The binder covers a mixed surface on a TIR domain-containing protein from Bacillota: an exposed loop, a short strand with its flanking loops, and one face of a helix. The binder itself is an antibody Fv, made of a VH and a VL chain. Every structure and outcome here comes from computation, and none from an experiment.

Target sequence: MVKVFLSCSSHDQTYIKYIIDDLRTLPEKYKLFYFLPPYKKDIPIDNIIERLYDIDLFILFITNNSLNSQFVQRELSQAIYLNNLNRIKEICPISLDNSIDVFKDSRIPEYIKNRIYLSESPLETVQIVRNFILNY

Starting binder: VH: QVQLVQSGAEVKKPGASVKVSCKASGYIFTNYYINWVRQAPGQGLEWMGDISAENGKTQYDKKFQGRVTMTRDTSISTAYMELSRLRSDDTAVYYCARDSGQRRNRLYLGVWGQGTTVTVSS VL: DIQMTQSPSFLSASVGDRVTITCRASQGIGTLLAWYQQKPEKAPKRLIYLTPFLSSGVPSRFSGSGSGTEFTLTISSLQPEDFATYYCQQGYDGSITFGQGTKLEIK

Predicted complex (target, then binder):
């Protein structure tokens, strides 16, 4: 079982739901975790952060919305910590917004700046995510 | 809107050097790599190497190692390719092209310059 | 070094025909393959990337398929403006290698 966490802002939900729908065709050995409306239950952010201890792969969808989200920033900080400890195998940051200067934007931690994929379309984003996941 | 504009045609003698410029506009220059590709008359495409616009690190194809130097100037969003010790078989059209940003696993050339013809003749 | 071999080198076809060009890699490259169209005296134009994805503005009659070592570009109904040379390109091993090209002539 490979456990994959998708970190995103709920304000990007239309785009991210398109990605998630495509990813449902992945083999059953892959399990996706994400928090987008409609929510089944209220889930405190601390419980989400604790979930990251059980995650193998962390995917960050970079937009102005996600970079401004306190929840996404906490998830990212925890994922970096766990990646340093070899608990999270790999972090895959993907920028969905061509207007973001990925090397100069202060909302982006130095740890991930040289790992960022740039995507020009939702179809390209799907391929980046699938290629990343399927290597594990 | 996104474009790469190259310097004009050059005529050189064998043994000389040529430096071709590639000015980028319409995007964040430092987010991407610039690749150089040449095409001799009637021949296919030949990759020469690339440069990170952000930090200036380069990768050269083995055929050009020792003769090619790629540089960039982030203040004017311009990349350069210099080829030294020219010979007649270096006569070609030289293109710059923007790739997908990450060197590993996504090297696709989505935006191309118009090309610069370099003629090497005695 | 990953070598890319295209076939055929030359192809002649009529408007409306279905055309297929193949590209073989000397080792597995997953889906990390692009196709370019080049018209005389022009820079190449990326048609397809990551094997099946069309670049913006590319007509739907173009399609790409394959994985591993064997890839195809298909034009489902050839148009007069499709006269060009086509190149495949791998982006797998941190470098770029082009196929030798396929020149498509319209009858």
């Amino acid at each position: 079982m490979v456990k994959v966490f998708l970190s995103c802002s709920s304000h990007d939900q239309t785009y991210i739901k398109y990605i998630i729908d495509d990813l449902r065709t992945l083999p059953e050995k892959y399990k996706l975790f994400y928090f987008l409306p409609p929510y089944k239950k209220d889930i405190p952010i601390d419980n989400i952060i604790e979930r990251l201890y059980d995650i193998d792969l962390f995917i960050l969808f970079i937009t102005n919305n996600s970079l401004n989200s306190q929840f996404v920033q906490r998830e990212l900080s925890q994922a970096i910590y766990l990646n340093n400890l070899n608990r999270i195998k790999e972090i895959c940051p993907i920028s969905l917004d061509n207007s973001i200067d990925v090397f100069k934007d202060s909302r982006i931690p130095e740890y991930i700046k040289n790992r960022i994929y740039l995507s020009e379309s939702p179809l390209e984003t799907v391929q980046i995510v699938r290629n990343f996941i399927l290597n594990y | 809107q996104v474009q790469l504009v190259q310097s004009g045609a050059e005529v050189k003698k064998p043994g000389a050097s040529v430096k071709v410029s590639c000015k980028a506009s319409g995007y964040i220059f430092t987010n991407y790599y610039i690749n150089w590709v040449r095409q001799a008359p009637g021949q296919g495409l030949e990759w020469m190497g690339d440069i990170s616009a952000e930090n200036g690190k380069t990768q050269y194809d083995k055929k050009f190692q020792g003769r090619v130097t790629m540089t960039r100037d982030t203040s004017i969003s311009t990349a350069y390719m210099e080829l030294s010790r020219l010979r007649s078989d270096d006569t070609a059209v030289y293109y710059c092209a923007r790739d997908s940003g990450q060197r590993r696993n996504r090297l696709y050339l989505g935006v191309w310059g118009q090309g610069t013809t370099v003629t090497v003749s005695s | 070094d990953i070598q890319m071999t295209q076939s055929p080198s030359f192809l002649s076809a009529s408007v409306g025909d279905r055309v297929t060009i193949t590209c073989r890699a000397s080792q597995g490259i997953g889906t990390l393959l692009a196709w370019y169209q080049q018209k005389p005296e022009k820079a190449p134009k990326r048609l397809i990337y990551l094997t099946p994805f069309l670049s913006s503005g590319v007509p739907s009659r173009f399609s790409g398929s394959g994985s591993g070592t064997e890839f195809t570009l298909t034009i489902s109904s050839l148009q007069p403006e499709d006269f060009a040379t086509y190149y495949c390109q791998q982006g797998y091993d941190g470098s770029i290698t082009f196929g030798q090209g396929t020149k498509l002539e319209i009858k």

Numbering runs sequentially along each chain, without an antibody scheme. Binder residues are marked VH or VL, and the others belong to the target. Each candidate is made from the best design so far, the template, and compared with it.

## VH 54

Is there any binding penalty for mutating VH glutamate 54 to tyrosine? None; the prediction is a bonus. Both side chains rest against the target's Phe103, but an aromatic ring probably suits that nonpolar neighbor better than a carboxylate does. Although VH Gln102 loses its contact with Tyr117, this candidate becomes the template.

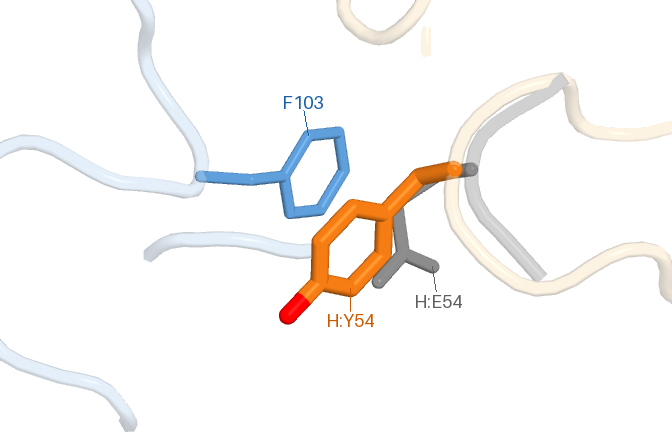
VH glutamate 54 to tyrosine beside Phe103, with the old side chain gray, the new one orange and target residues blue. In every panel, a dashed line is a polar contact in that particular model; the text goes by what most predictions agree on, which may be fewer bonds.

## VH 30

Does VH threonine 30 to valine make a weaker binder? Yes, a far weaker one in the prediction. The threonine only grazes Asp101 and Phe103, yet the valine candidate cannot be placed reliably on the target. The two side chains are similar in shape, so the lost hydroxyl may matter, though the contacts do not show how.

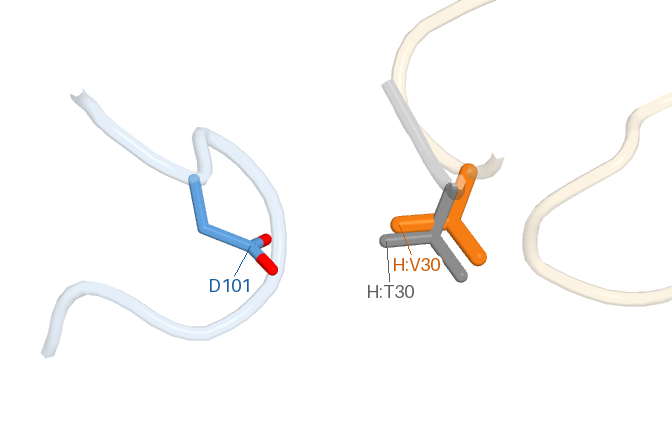
VH threonine 30 to valine near the target's Asp101.

## VH 28

Does VH isoleucine 28 to threonine enhance binding? No, it sharply reduces predicted binding. Isoleucine lies across Ser99, Ile100 and Asp101 in the target's loop, while threonine yields no convincing complex. A smaller, more polar side chain probably covers this patch poorly.

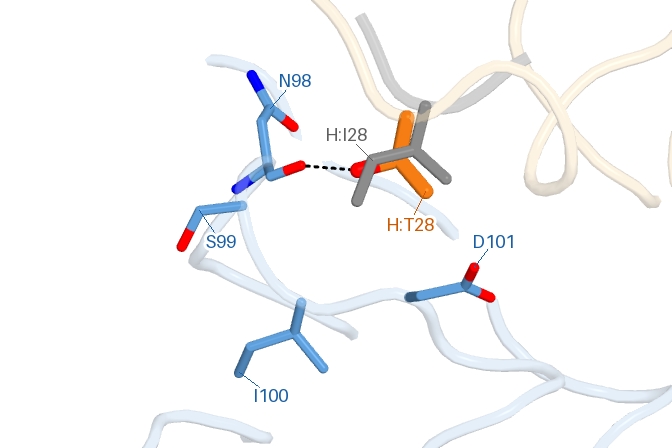
VH isoleucine 28 to threonine with target residues Asn98 through Asp101.

## VH 103 and 106

With VH arginine 103 to valine and VH arginine 106 to glutamate, is binding tighter or looser? Much looser, as modelled. Both arginines lean on Tyr117, the first also touching Arg115 and the second Ile128. Without them, no dependable binding mode emerges. Lost packing or the large shift in charge could be responsible, and neither mutation can be singled out.

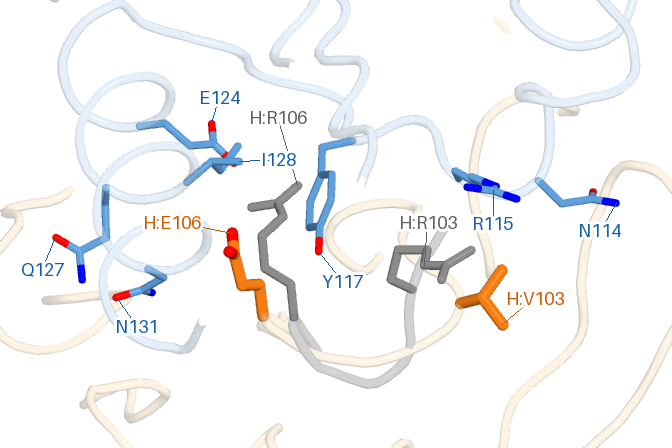
VH arginine 103 to valine and arginine 106 to glutamate, with target residues including Arg115, Tyr117 and Ile128.

## VH 31

Is VH asparagine 31 to tryptophan a gain, a loss or neutral? A large predicted loss. Asparagine hydrogen-bonds to the backbone of Ile100 and Val102, whereas the tryptophan candidate has no well-defined place on the target. A bulky indole is unlikely to reproduce the small amide's bonds so close to the loop.

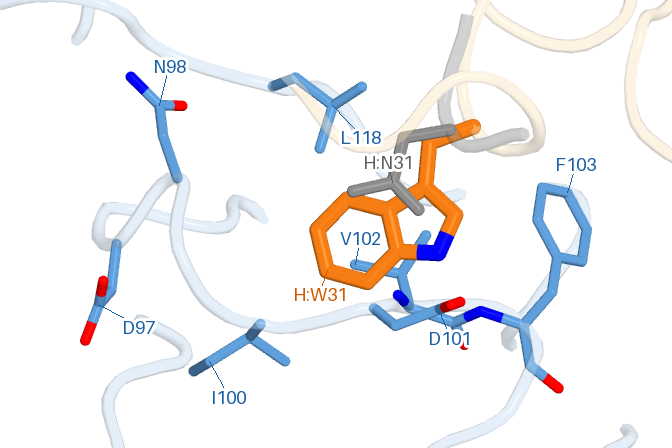
VH asparagine 31 to tryptophan, laid onto the earlier design's pose, with target residues including Ile100, Val102 and Phe103.

## VL 52 and 53

Any penalty from VL proline 52 to glutamine together with VL phenylalanine 53 to isoleucine? None; computed binding improves. Proline has no consistent contact, while glutamine brushes Gln127 on the target's helix. Isoleucine keeps the ring's contacts with Leu123 and Gln127 and adds Glu124. The branched side chain may fit the helix better, or removing proline may relax the binder's loop. Both mutations join the template, their contributions unresolved.

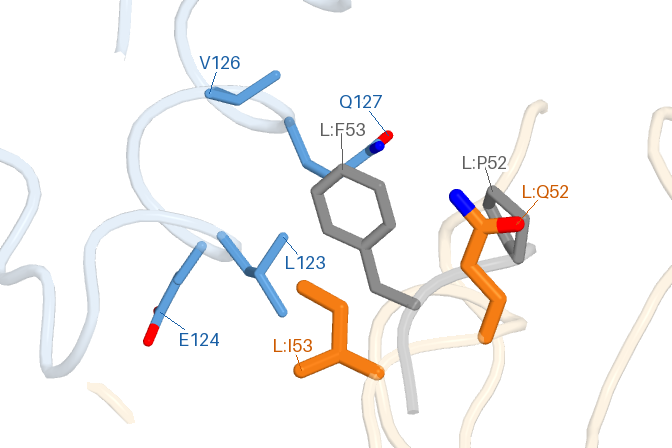
VL proline 52 to glutamine and phenylalanine 53 to isoleucine beside the target's Leu123, Glu124, Val126 and Gln127.

## VH 101, VL 32 and VL 52

Do VH glycine 101 to aspartate, VL leucine 32 to lysine and VL glutamine 52 to asparagine weaken the binder? Yes, it is predicted to be much weaker. Where glycine only skims Leu118, aspartate presses against it and hydrogen-bonds to its backbone. Meanwhile, VL 32 and VL 52 lose faint contacts with Asn131 and Gln127, respectively. These contacts do not explain so large a drop, though partly burying a new charge might.

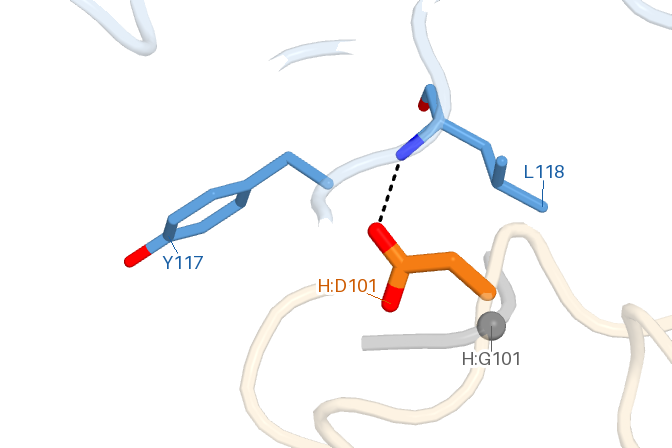
VH glycine 101 to aspartate beside the target's Tyr117 and Leu118.

## VH 102, VH 103 and VL 31

Do VH glutamine 102 to glycine, VH arginine 103 to alanine and VL threonine 31 to asparagine enhance binding? Yes, they enhance predicted binding, and all three are carried forward.

In the outgoing template, the glutamine rests on Tyr117 and the arginine has no stable partner. Now glycine lightly touches Ile116 and Leu118, the alanine's backbone hydrogen-bonds to that of Ile116, and VH Asn105 gains packing against Tyr117. Smaller side chains may let this loop settle against the target. On the helix, VL Asn31 keeps threonine's hydrogen bond to Asn131 and adds one to Gln127. The credit belongs to the set.

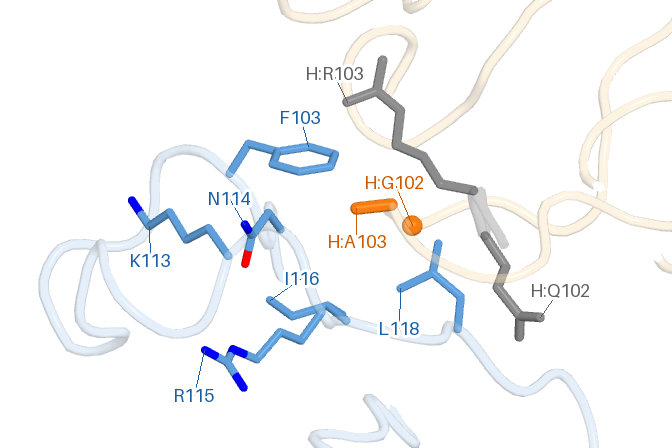
VH glutamine 102 to glycine and arginine 103 to alanine, with the old binder laid onto the new pose, near the target's Arg115, Ile116 and Leu118.

## VH 28 on the current template

Does VH isoleucine 28 to threonine bind more tightly or more loosely in this setting? Far more loosely, the prediction says. Threonine finds a hydrogen bond to the backbone of Asn98 but gives up the packing along Ser99, Ile100 and Asp101. New contacts elsewhere, with Ile116, Leu118 and Asn131, apparently do not compensate.

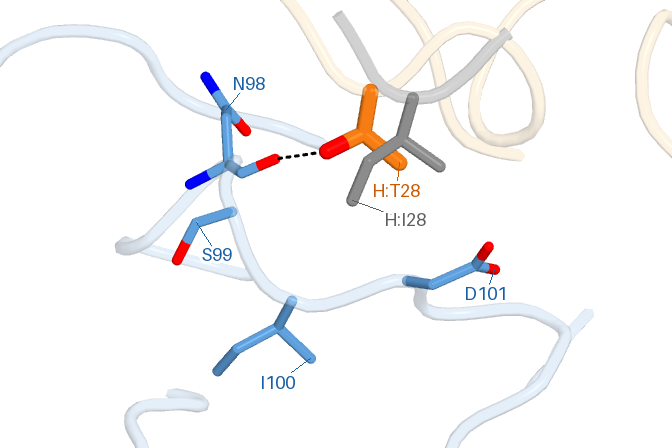
VH isoleucine 28 to threonine beside the target's Asn98, Ser99, Ile100 and Asp101.

## VH 31, VH 105 and VL 53

Do VH asparagine 31 to valine, VH asparagine 105 to tryptophan and VL isoleucine 53 to phenylalanine add up to a gain, a loss or neither? A heavy computed loss, with no trustworthy complex. In the template, these positions respectively bond to the backbone of Ile100 and Val102, bond to Tyr117, and cover the helix. Removing both amides is a plausible cause, but the mutations cannot be judged separately.

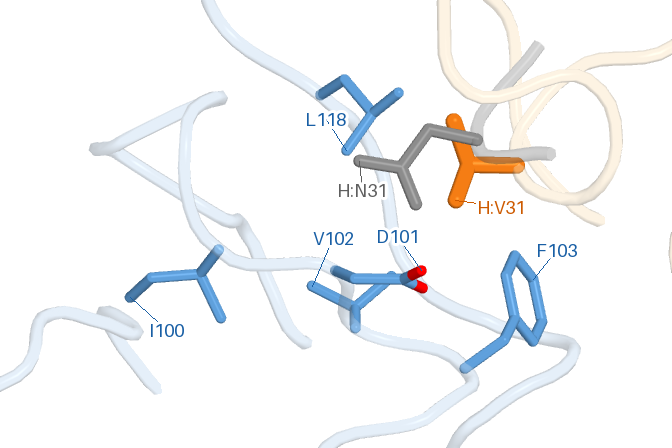
VH asparagine 31 to valine with target residues Ile100 through Phe103 and Leu118.

## VH 28 and VL 50

Is there a penalty for VH isoleucine 28 to valine plus VL leucine 50 to asparagine? Yes, a steep predicted one. Valine keeps Ser99 and Asp101 but no longer reaches Ile100. Leucine sits against Glu124 and Gln127, whereas asparagine merely grazes Gln127. Both sites lose nonpolar packing, and either could account for the result.

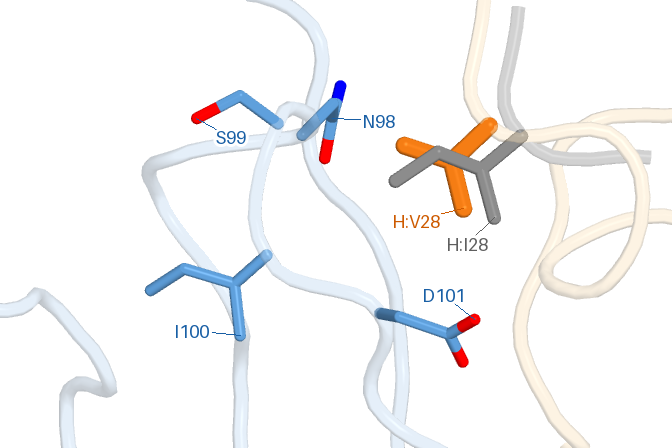
VH isoleucine 28 to valine with target residues Asn98 through Asp101.

## VL 53

Is the binder any weaker with VL isoleucine 53 to leucine? Not weaker, just about equivalent as modelled. Leucine holds Leu123 and Glu124 but loses Gln127, while VH Arg106 replaces VH Asn105 in packing against Tyr117. The helix seems to accept either aliphatic side chain, and the template keeps isoleucine.

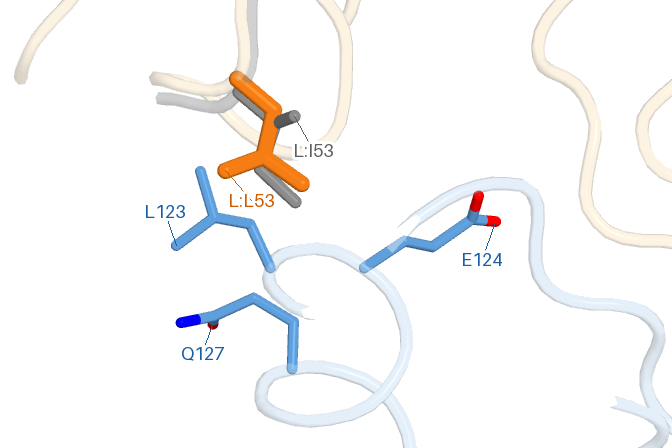
VL isoleucine 53 to leucine beside the target's Leu123, Glu124 and Gln127.

## VH 30 revisited

Does VH threonine 30 to aspartate enhance binding? No, expected binding falls greatly. Threonine lightly touches Asp101, Phe103 and Lys104. Aspartate forms a salt bridge with Lys104 but also brings its negative charge close to Asp101. Repulsion may outweigh both the bridge and new contacts elsewhere with Ile116 and Leu118. Since valine also fares badly, losing threonine's hydroxyl may contribute.

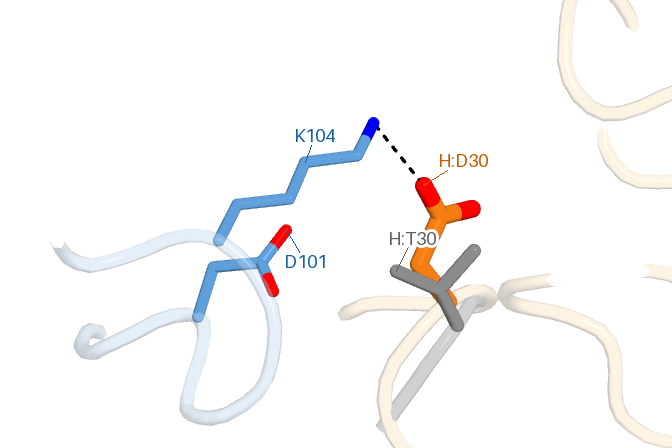
VH threonine 30 to aspartate with the target's Asp101 and Lys104.

## A charge at VH 28

Does VH isoleucine 28 to glutamate tighten or loosen binding? It loosens predicted binding greatly, leaving the binder's position uncertain. A carboxylate replaces the hydrocarbon lying over Ser99, Ile100 and Asp101, probably sacrificing that packing and repelling Asp101 as well.

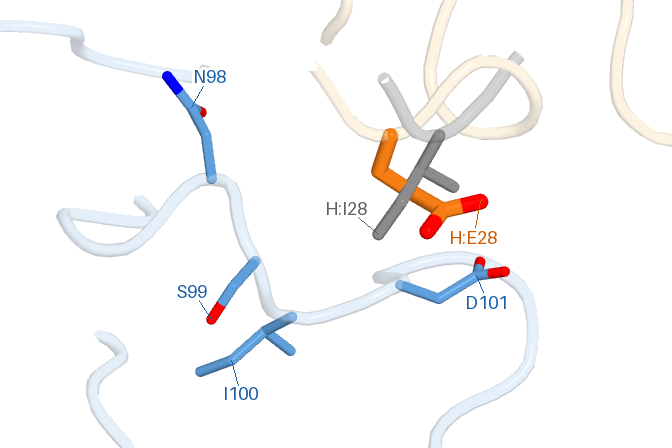
VH isoleucine 28 to glutamate with target residues Asn98 through Asp101.

## What the predictions favor

The best design is the eighth candidate, predicted to bind far better than the start. It carries VH Tyr54, Gly102 and Ala103, together with VL Asn31, Gln52 and Ile53.

Its sequence: VH: QVQLVQSGAEVKKPGASVKVSCKASGYIFTNYYINWVRQAPGQGLEWMGDISAYNGKTQYDKKFQGRVTMTRDTSISTAYMELSRLRSDDTAVYYCARDSGGARNRLYLGVWGQGTTVTVSS VL: DIQMTQSPSFLSASVGDRVTITCRASQGIGNLLAWYQQKPEKAPKRLIYLTQILSSGVPSRFSGSGSGTEFTLTISSLQPEDFATYYCQQGYDGSITFGQGTKLEIK

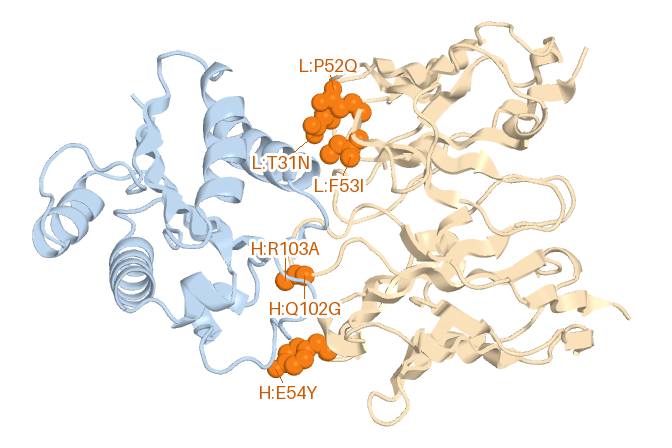
The whole final complex, with the target pale blue, the binder pale orange and side chains that differ from the start as orange spheres.

At the target's loop, the predictions favor isoleucine's full nonpolar reach at VH 28, threonine at VH 30, a small backbone-binding amide at VH 31 and an aromatic ring at VH 54 against Phe103. Around the strand, they favor a set with small residues at VH 102 and 103, VH Asn105 on Tyr117 and VH Tyr32 on Leu118. Arginines supply the salt bridges: VH Arg98 and VL Arg46 to Glu120, and VH Arg104 to Glu90. On the helix, the favored design packs VL Tyr49, VL Leu50 and an aliphatic VL 53, with hydrogen bonds from VL Asn31 and VL Tyr49.

The predictions argue against shrinking or charging VH 28, placing valine or aspartate at VH 30, and crowding VH 31 with a bulky ring. On this surface, they do not reward a new polar contact that costs close packing or sets like charges side by side.